The binder covers a surface formed by an exposed strand, its adjoining turn and a neighbouring loop on the target, a microcin J25-processing protein McjB C-terminal domain-containing protein from an unclassified Pseudomonas. The target sequence may represent just one domain.

Target: MSQRIIQQLSEGIEHGEILRSTYQELISTIERRRWAGACHSTAAVLYILLAEQGLGPTLCLGEVHSGNYRFDHSWVEVHGLIYDPAVGYPSEEGKTVSPPVFASASIEDGAPTHLRYGAPGTLAEDGHKVASRDLDEYSDSQPPEFEIWTVAEEIGDRLGMEIYCSELRQNYGAIRRELRGC

Starting minibinder: MSLIDEALALGDEARREALAAGRDMTFNFELEYEGEIFVFSVEVDLDSPDPYTVEFDNGFKIRRMPDN

The 68-residue binder has a helix and four strands, and the last strand pairs with the target's backbone at Arg70. Every substitution is made in the binder, and each variant is built from and compared with the incumbent, the best design so far. All structures and outcomes here come from computed predictions of the interface, not from measurements.

## Variant 1: position 33

Tyr33 to Gln leaves predicted binding essentially unchanged. In the binder's first strand, the tyrosine rests against target Lys95, whereas glutamine only grazes it. That aromatic contact seems to contribute little, and the starting design remains the incumbent.

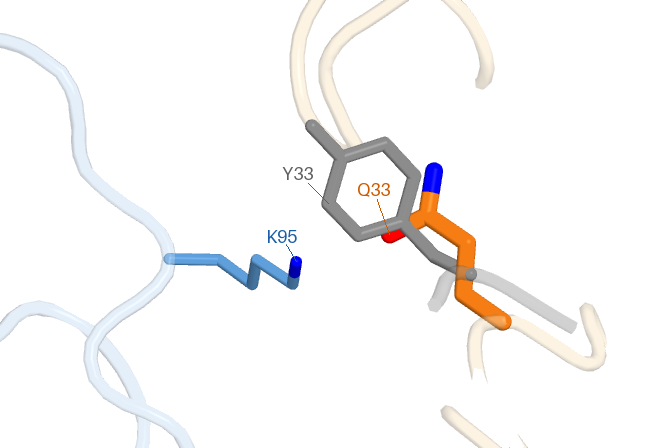
Tyr33 to Gln beside target Lys95, with the old side chain gray, the new one orange and target residues blue. In every panel, a dashed line is a polar contact in that particular model; the discussion ignores those that don't recur across predictions.

## Variant 2: positions 16 and 43

Arg16 to Glu with Glu43 to Ser performs on a par with the incumbent in silico. Neither position, in the helix and second strand respectively, keeps contact with the target before or after, which probably explains why these changes of charge are tolerated. Neither is retained.

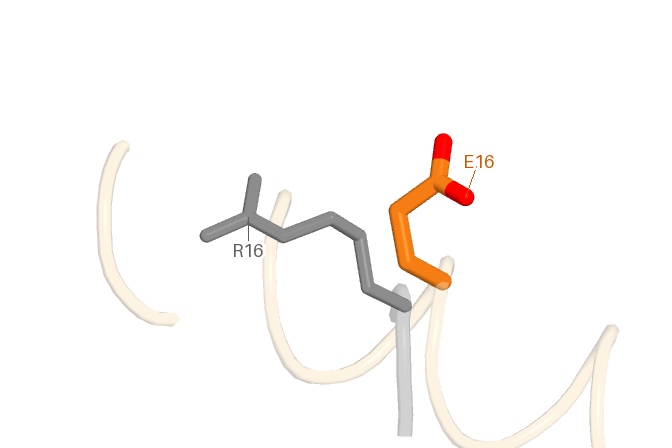
Arg16 to Glu, with no target residue close enough to draw.

## Variant 3: positions 50 and 60

Asp50 to Glu with Phe60 to Trp is predicted to weaken binding. The longer acid in the binder loop preserves the salt bridge to target Arg70. In the fourth strand, tryptophan meets the same target residues as phenylalanine: Phe71, Pro90 and Val97. With the partners unchanged, the contacts offer no explanation, and either substitution could be responsible. Both are dropped.

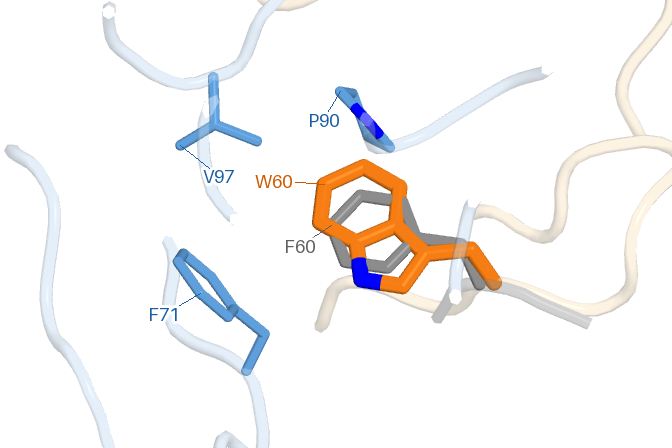
Phe60 to Trp with target Phe71, Pro90 and Val97.

## Variant 4: position 38

Phe38 to Tyr makes no appreciable difference to predicted binding. This second-strand ring brushes target Ser91, and as tyrosine it brushes Glu93 and Lys95 instead. The added hydroxyl finds no steady hydrogen bond to the target, and phenylalanine stays.

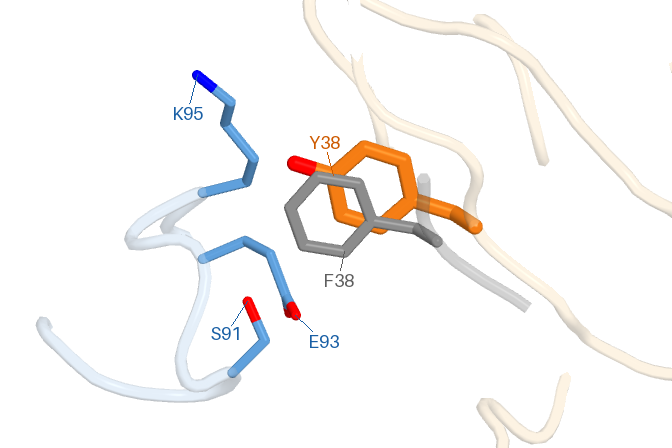
Phe38 to Tyr near target Ser91, Glu93 and Lys95.

## Variant 5: positions 60 and 63

With Phe60 to Trp and Arg63 to Glu, predicted binding is much weaker. The binder can no longer be placed reliably on the target. In the incumbent, its Arg63 forms salt bridges with target Glu63 and Asp72, hydrogen bonds to the backbone of Thr122, packs against Arg70 and Ala124, and pairs with Arg70 through the main chain. Glutamate could be repelled by the two acids, but the accompanying tryptophan prevents a firm attribution. The pair is rejected.

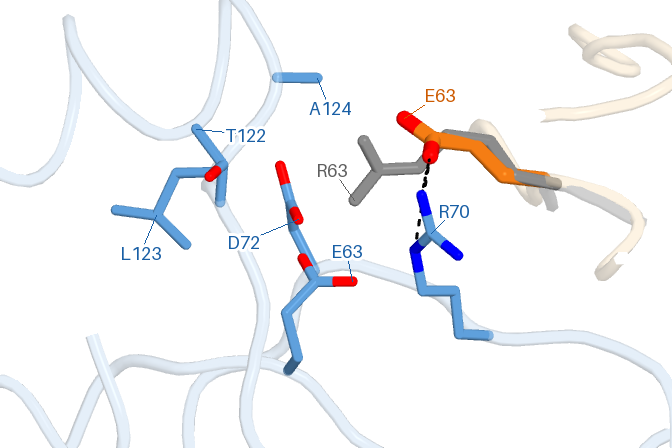
Arg63 to Glu with target Glu63, Arg70, Asp72 and Thr122 to Ala124.

## Variant 6: position 65

Met65 to Trp underperforms badly in silico. Just beyond the binder's last strand, methionine lies against target His65, Asn68, Tyr69 and Arg70, and its backbone bonds to that of Asn68. Tryptophan keeps most of this and adds a hydrogen bond to the backbone of target Gly67, but loses the packing on Arg70. A broad, rigid indole probably fits here less well than an aliphatic chain, so methionine stays.

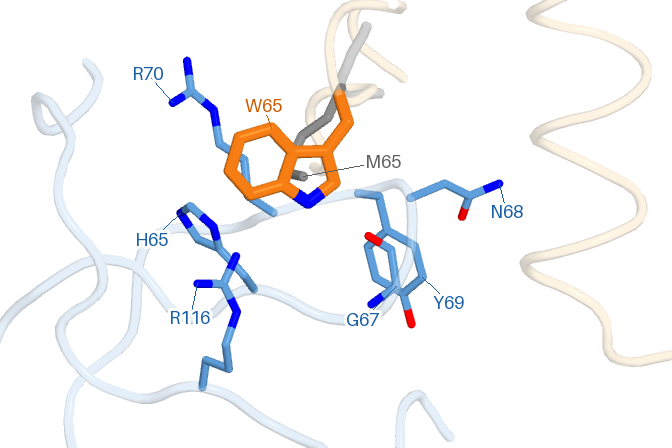
Met65 to Trp with target His65, Gly67 to Arg70, and Arg116.

## Variant 7: positions 60 and 62

Phe60 to Trp combined with Ile62 to Lys is predicted to weaken binding severely. No dependable bound arrangement emerges. The incumbent's Ile62 packs from the fourth strand against target Tyr69 and Phe71, an aromatic setting where a charge would plausibly be costly. Tryptophan again confounds the interpretation, and both substitutions are discarded.

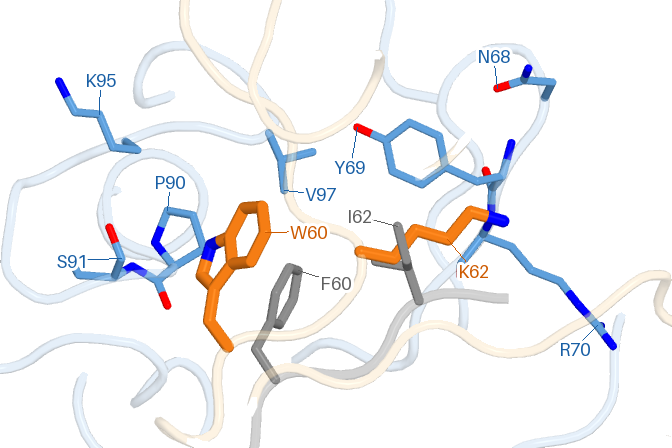
Phe60 to Trp and Ile62 to Lys, overlaid on the earlier design's pose, with target residues including Tyr69, Pro90 and Val97.

## Variant 8: position 8

After Leu8 to Asn, predicted binding is far weaker. Leucine reaches from the binder's helix to target Tyr69, while the asparagine variant has no well-defined position on the target. A small polar amide is probably a poor cover for the ring, and it may also destabilize the helix. Leucine is kept.

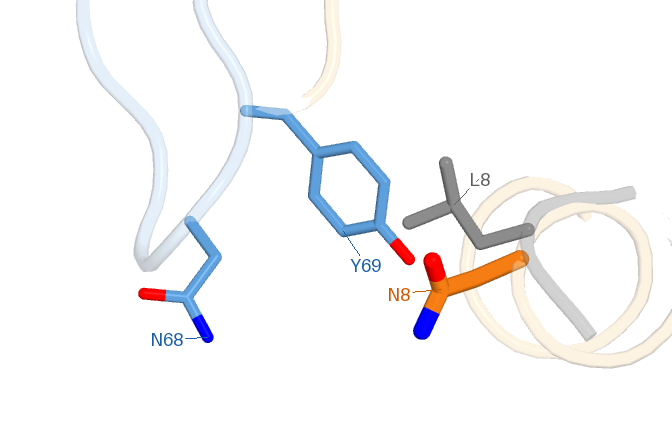
Leu8 to Asn beside target Asn68 and Tyr69.

## Variant 9: positions 58 and 65

Asn58 to Ser together with Met65 to Leu outperforms the incumbent in silico. In the loop before the binder's last strand, asparagine hydrogen bonds to the backbone of target Pro90, whereas serine bonds to Ser91 and Glu93. Leucine preserves methionine's contacts, including the packing on target Arg70. The new hydrogen bonds might help, as might leucine's lower flexibility, but their contributions cannot be separated. This variant becomes the incumbent.

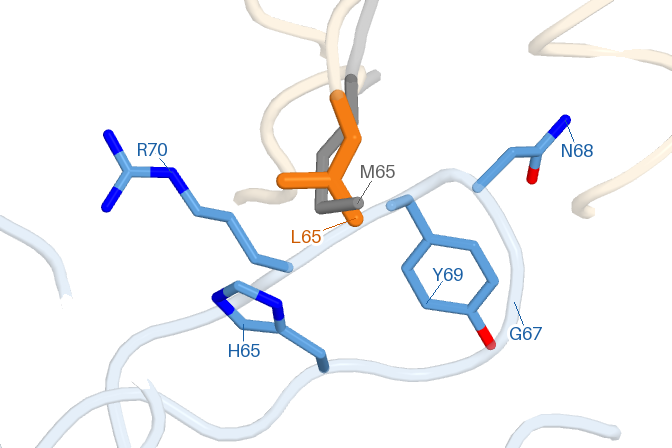
Met65 to Leu with target His65 and Gly67 to Arg70.

## Variant 10: position 39

Val39 to Ser is predicted to strengthen binding. Neither side chain at this second-strand position has a persistent target partner, so direct contacts do not account for the gain. An indirect effect on the binder's sheet is conceivable. Ser39 joins the incumbent.

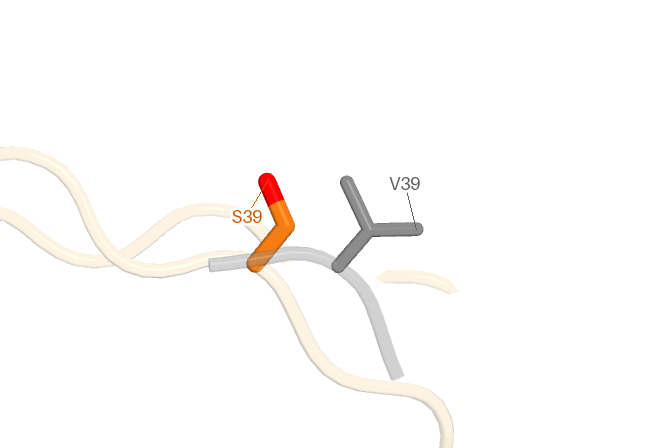
Val39 to Ser, with no target residue within drawing range.

## Variant 11: positions 4 and 56

Ile4 to Glu with Phe56 to Tyr underperforms by a wide margin in silico. The modelled placement of the binder becomes unreliable. In the incumbent's helix, Ile4 packs against target Tyr69, a nonpolar contact that glutamate would be ill suited to replace. Phe56, in the third strand, has no steady target contact, but its substitution may still share the blame. Neither change is kept.

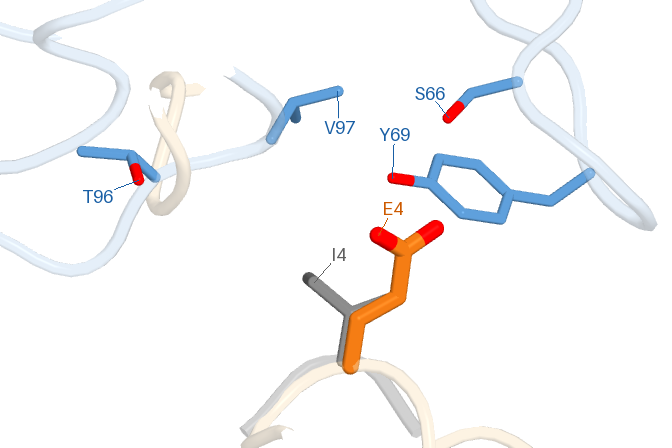
Ile4 to Glu, overlaid on the earlier design's pose, with target Ser66, Tyr69, Thr96 and Val97.

## Variant 12: position 56

Phe56 to His, on its own, is predicted to weaken binding sharply. The variant lacks a credible docked structure, although the phenylalanine it replaces makes no lasting target contact at this stage. It may be that this hydrophobic ring supports the binder's fold or its binding face in a way that a more polar ring cannot. Phe56 remains.

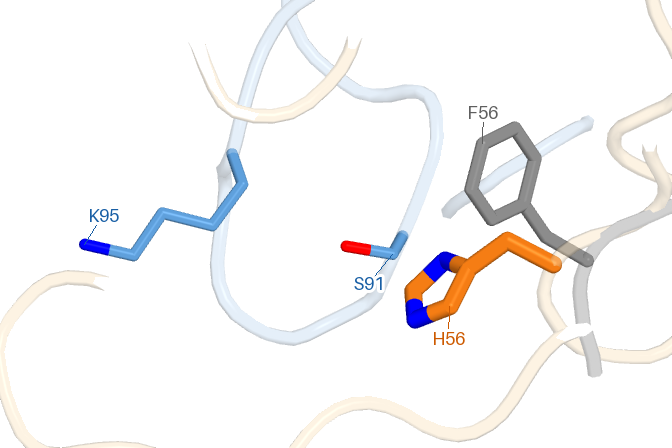
Phe56 to His near target Ser91 and Lys95.

## Variant 13: positions 19 and 52

Leu19 to Lys with Tyr52 to Phe has no clear effect on predicted binding. These binder positions, one helical and one in a loop, engage the target in neither form, which fits the neutral result. The incumbent stands.

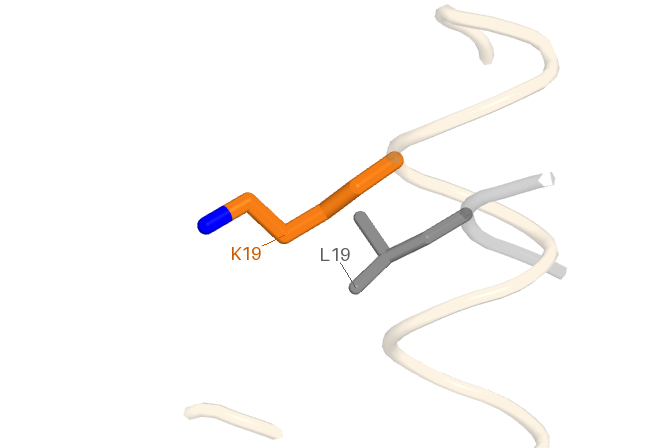
Leu19 to Lys, with no target residue near enough to show.

## Variant 14: position 63

With Arg63 to Val, predicted binding is stronger. Valine gives up the salt bridges to target Glu63 and Asp72 and the hydrogen bond to Thr122, but retains both backbone pairing and packing with Arg70. It also removes a positive charge from beside that target arginine, and its branched side chain favors a strand conformation. Elsewhere, binder Phe38 now packs on target Glu92, and binder Ser58 bonds to Ser91.

These gains apparently outweigh the lost salt bridges, so the earlier setback with glutamate and tryptophan is unlikely to reflect simply the removal of arginine. Val63 is carried forward.

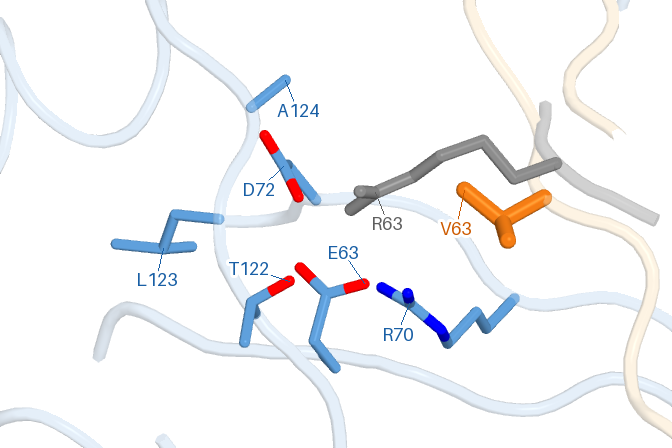
Arg63 to Val with target Glu63, Arg70, Asp72 and Thr122 to Ala124.

## Variant 15: position 65

Leu65 to Ile performs about as well as the incumbent in silico. Isoleucine reproduces the packing against target His65, Asn68, Tyr69 and Arg70 and the backbone bond to Asn68. The site seems to accept either branching pattern, and leucine stays.

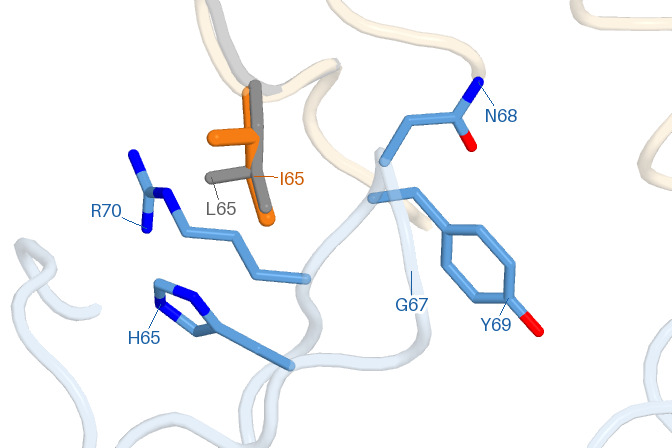
Leu65 to Ile with target His65 and Gly67 to Arg70.

## Variant 16: position 65

Leu65 to Lys is predicted to weaken binding greatly. Leucine's contacts give way to a complex too uncertain to interpret. Lysine would bring a positive charge near target Arg70, probably unfavorable in a site that accommodates neutral aliphatic chains. It is rejected.

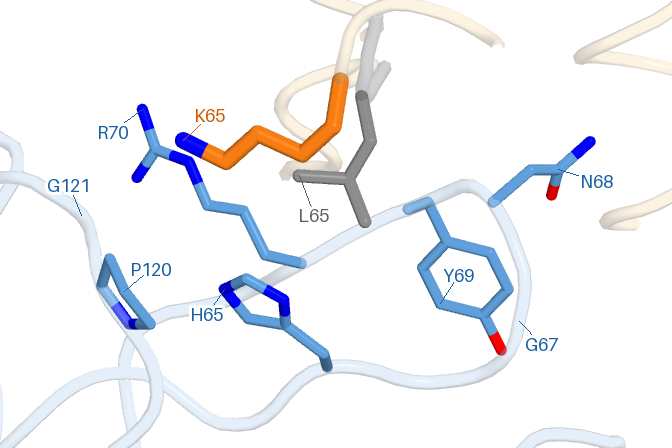
Leu65 to Lys, overlaid on the earlier design's pose, with target residues including His65, Asn68, Tyr69 and Arg70.

## The resulting design

The best design overall is variant 14, carrying Val39 to Ser, Asn58 to Ser, Arg63 to Val and Met65 to Leu. Its interface is confidently modelled, and its predicted binding is much stronger than that of the starting design.

Final minibinder: MSLIDEALALGDEARREALAAGRDMTFNFELEYEGEIFSFSVEVDLDSPDPYTVEFDSGFKIVRLPDN

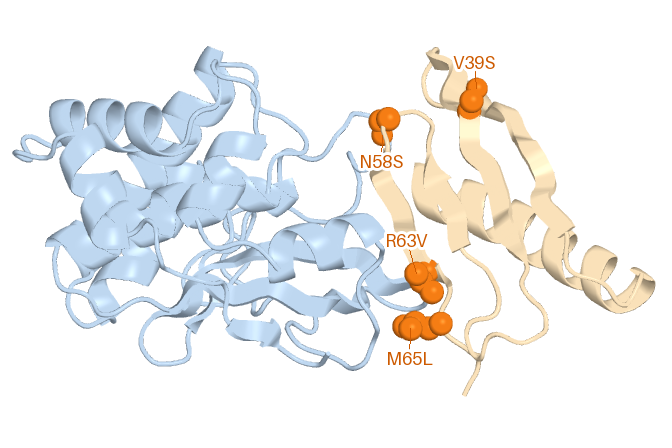
The final complex, with the target pale blue, the binder pale orange and side chains that differ from the start as orange spheres.

## What the target asks of a binder

The predictions favor a binder strand that pairs with the target backbone at Asn68 and Arg70, with aliphatic side chains at binder positions 4, 8, 62 and 65 gathered around target Tyr69. Position 65 suits leucine, isoleucine or methionine, and valine is preferred to arginine at 63. Binder Asp50 and Lys61 supply salt bridges to target Arg70 and Asp126, though neither is tested alone.

Against the target's loop, the favored design places Ser58 to hydrogen bond with Ser91 and Glu93. Binder Phe38, Phe56 and Phe60 all end up against target Glu93, with Phe60 having left its original partners. Serine at binder position 39 is favored for reasons the contacts do not reveal.

The predictions argue against asparagine at binder position 8, histidine at 56, and tryptophan or lysine at 65. Charges at 4 and 62, glutamate at 63 and tryptophan at 60 are also suspect, although each appears only alongside another substitution.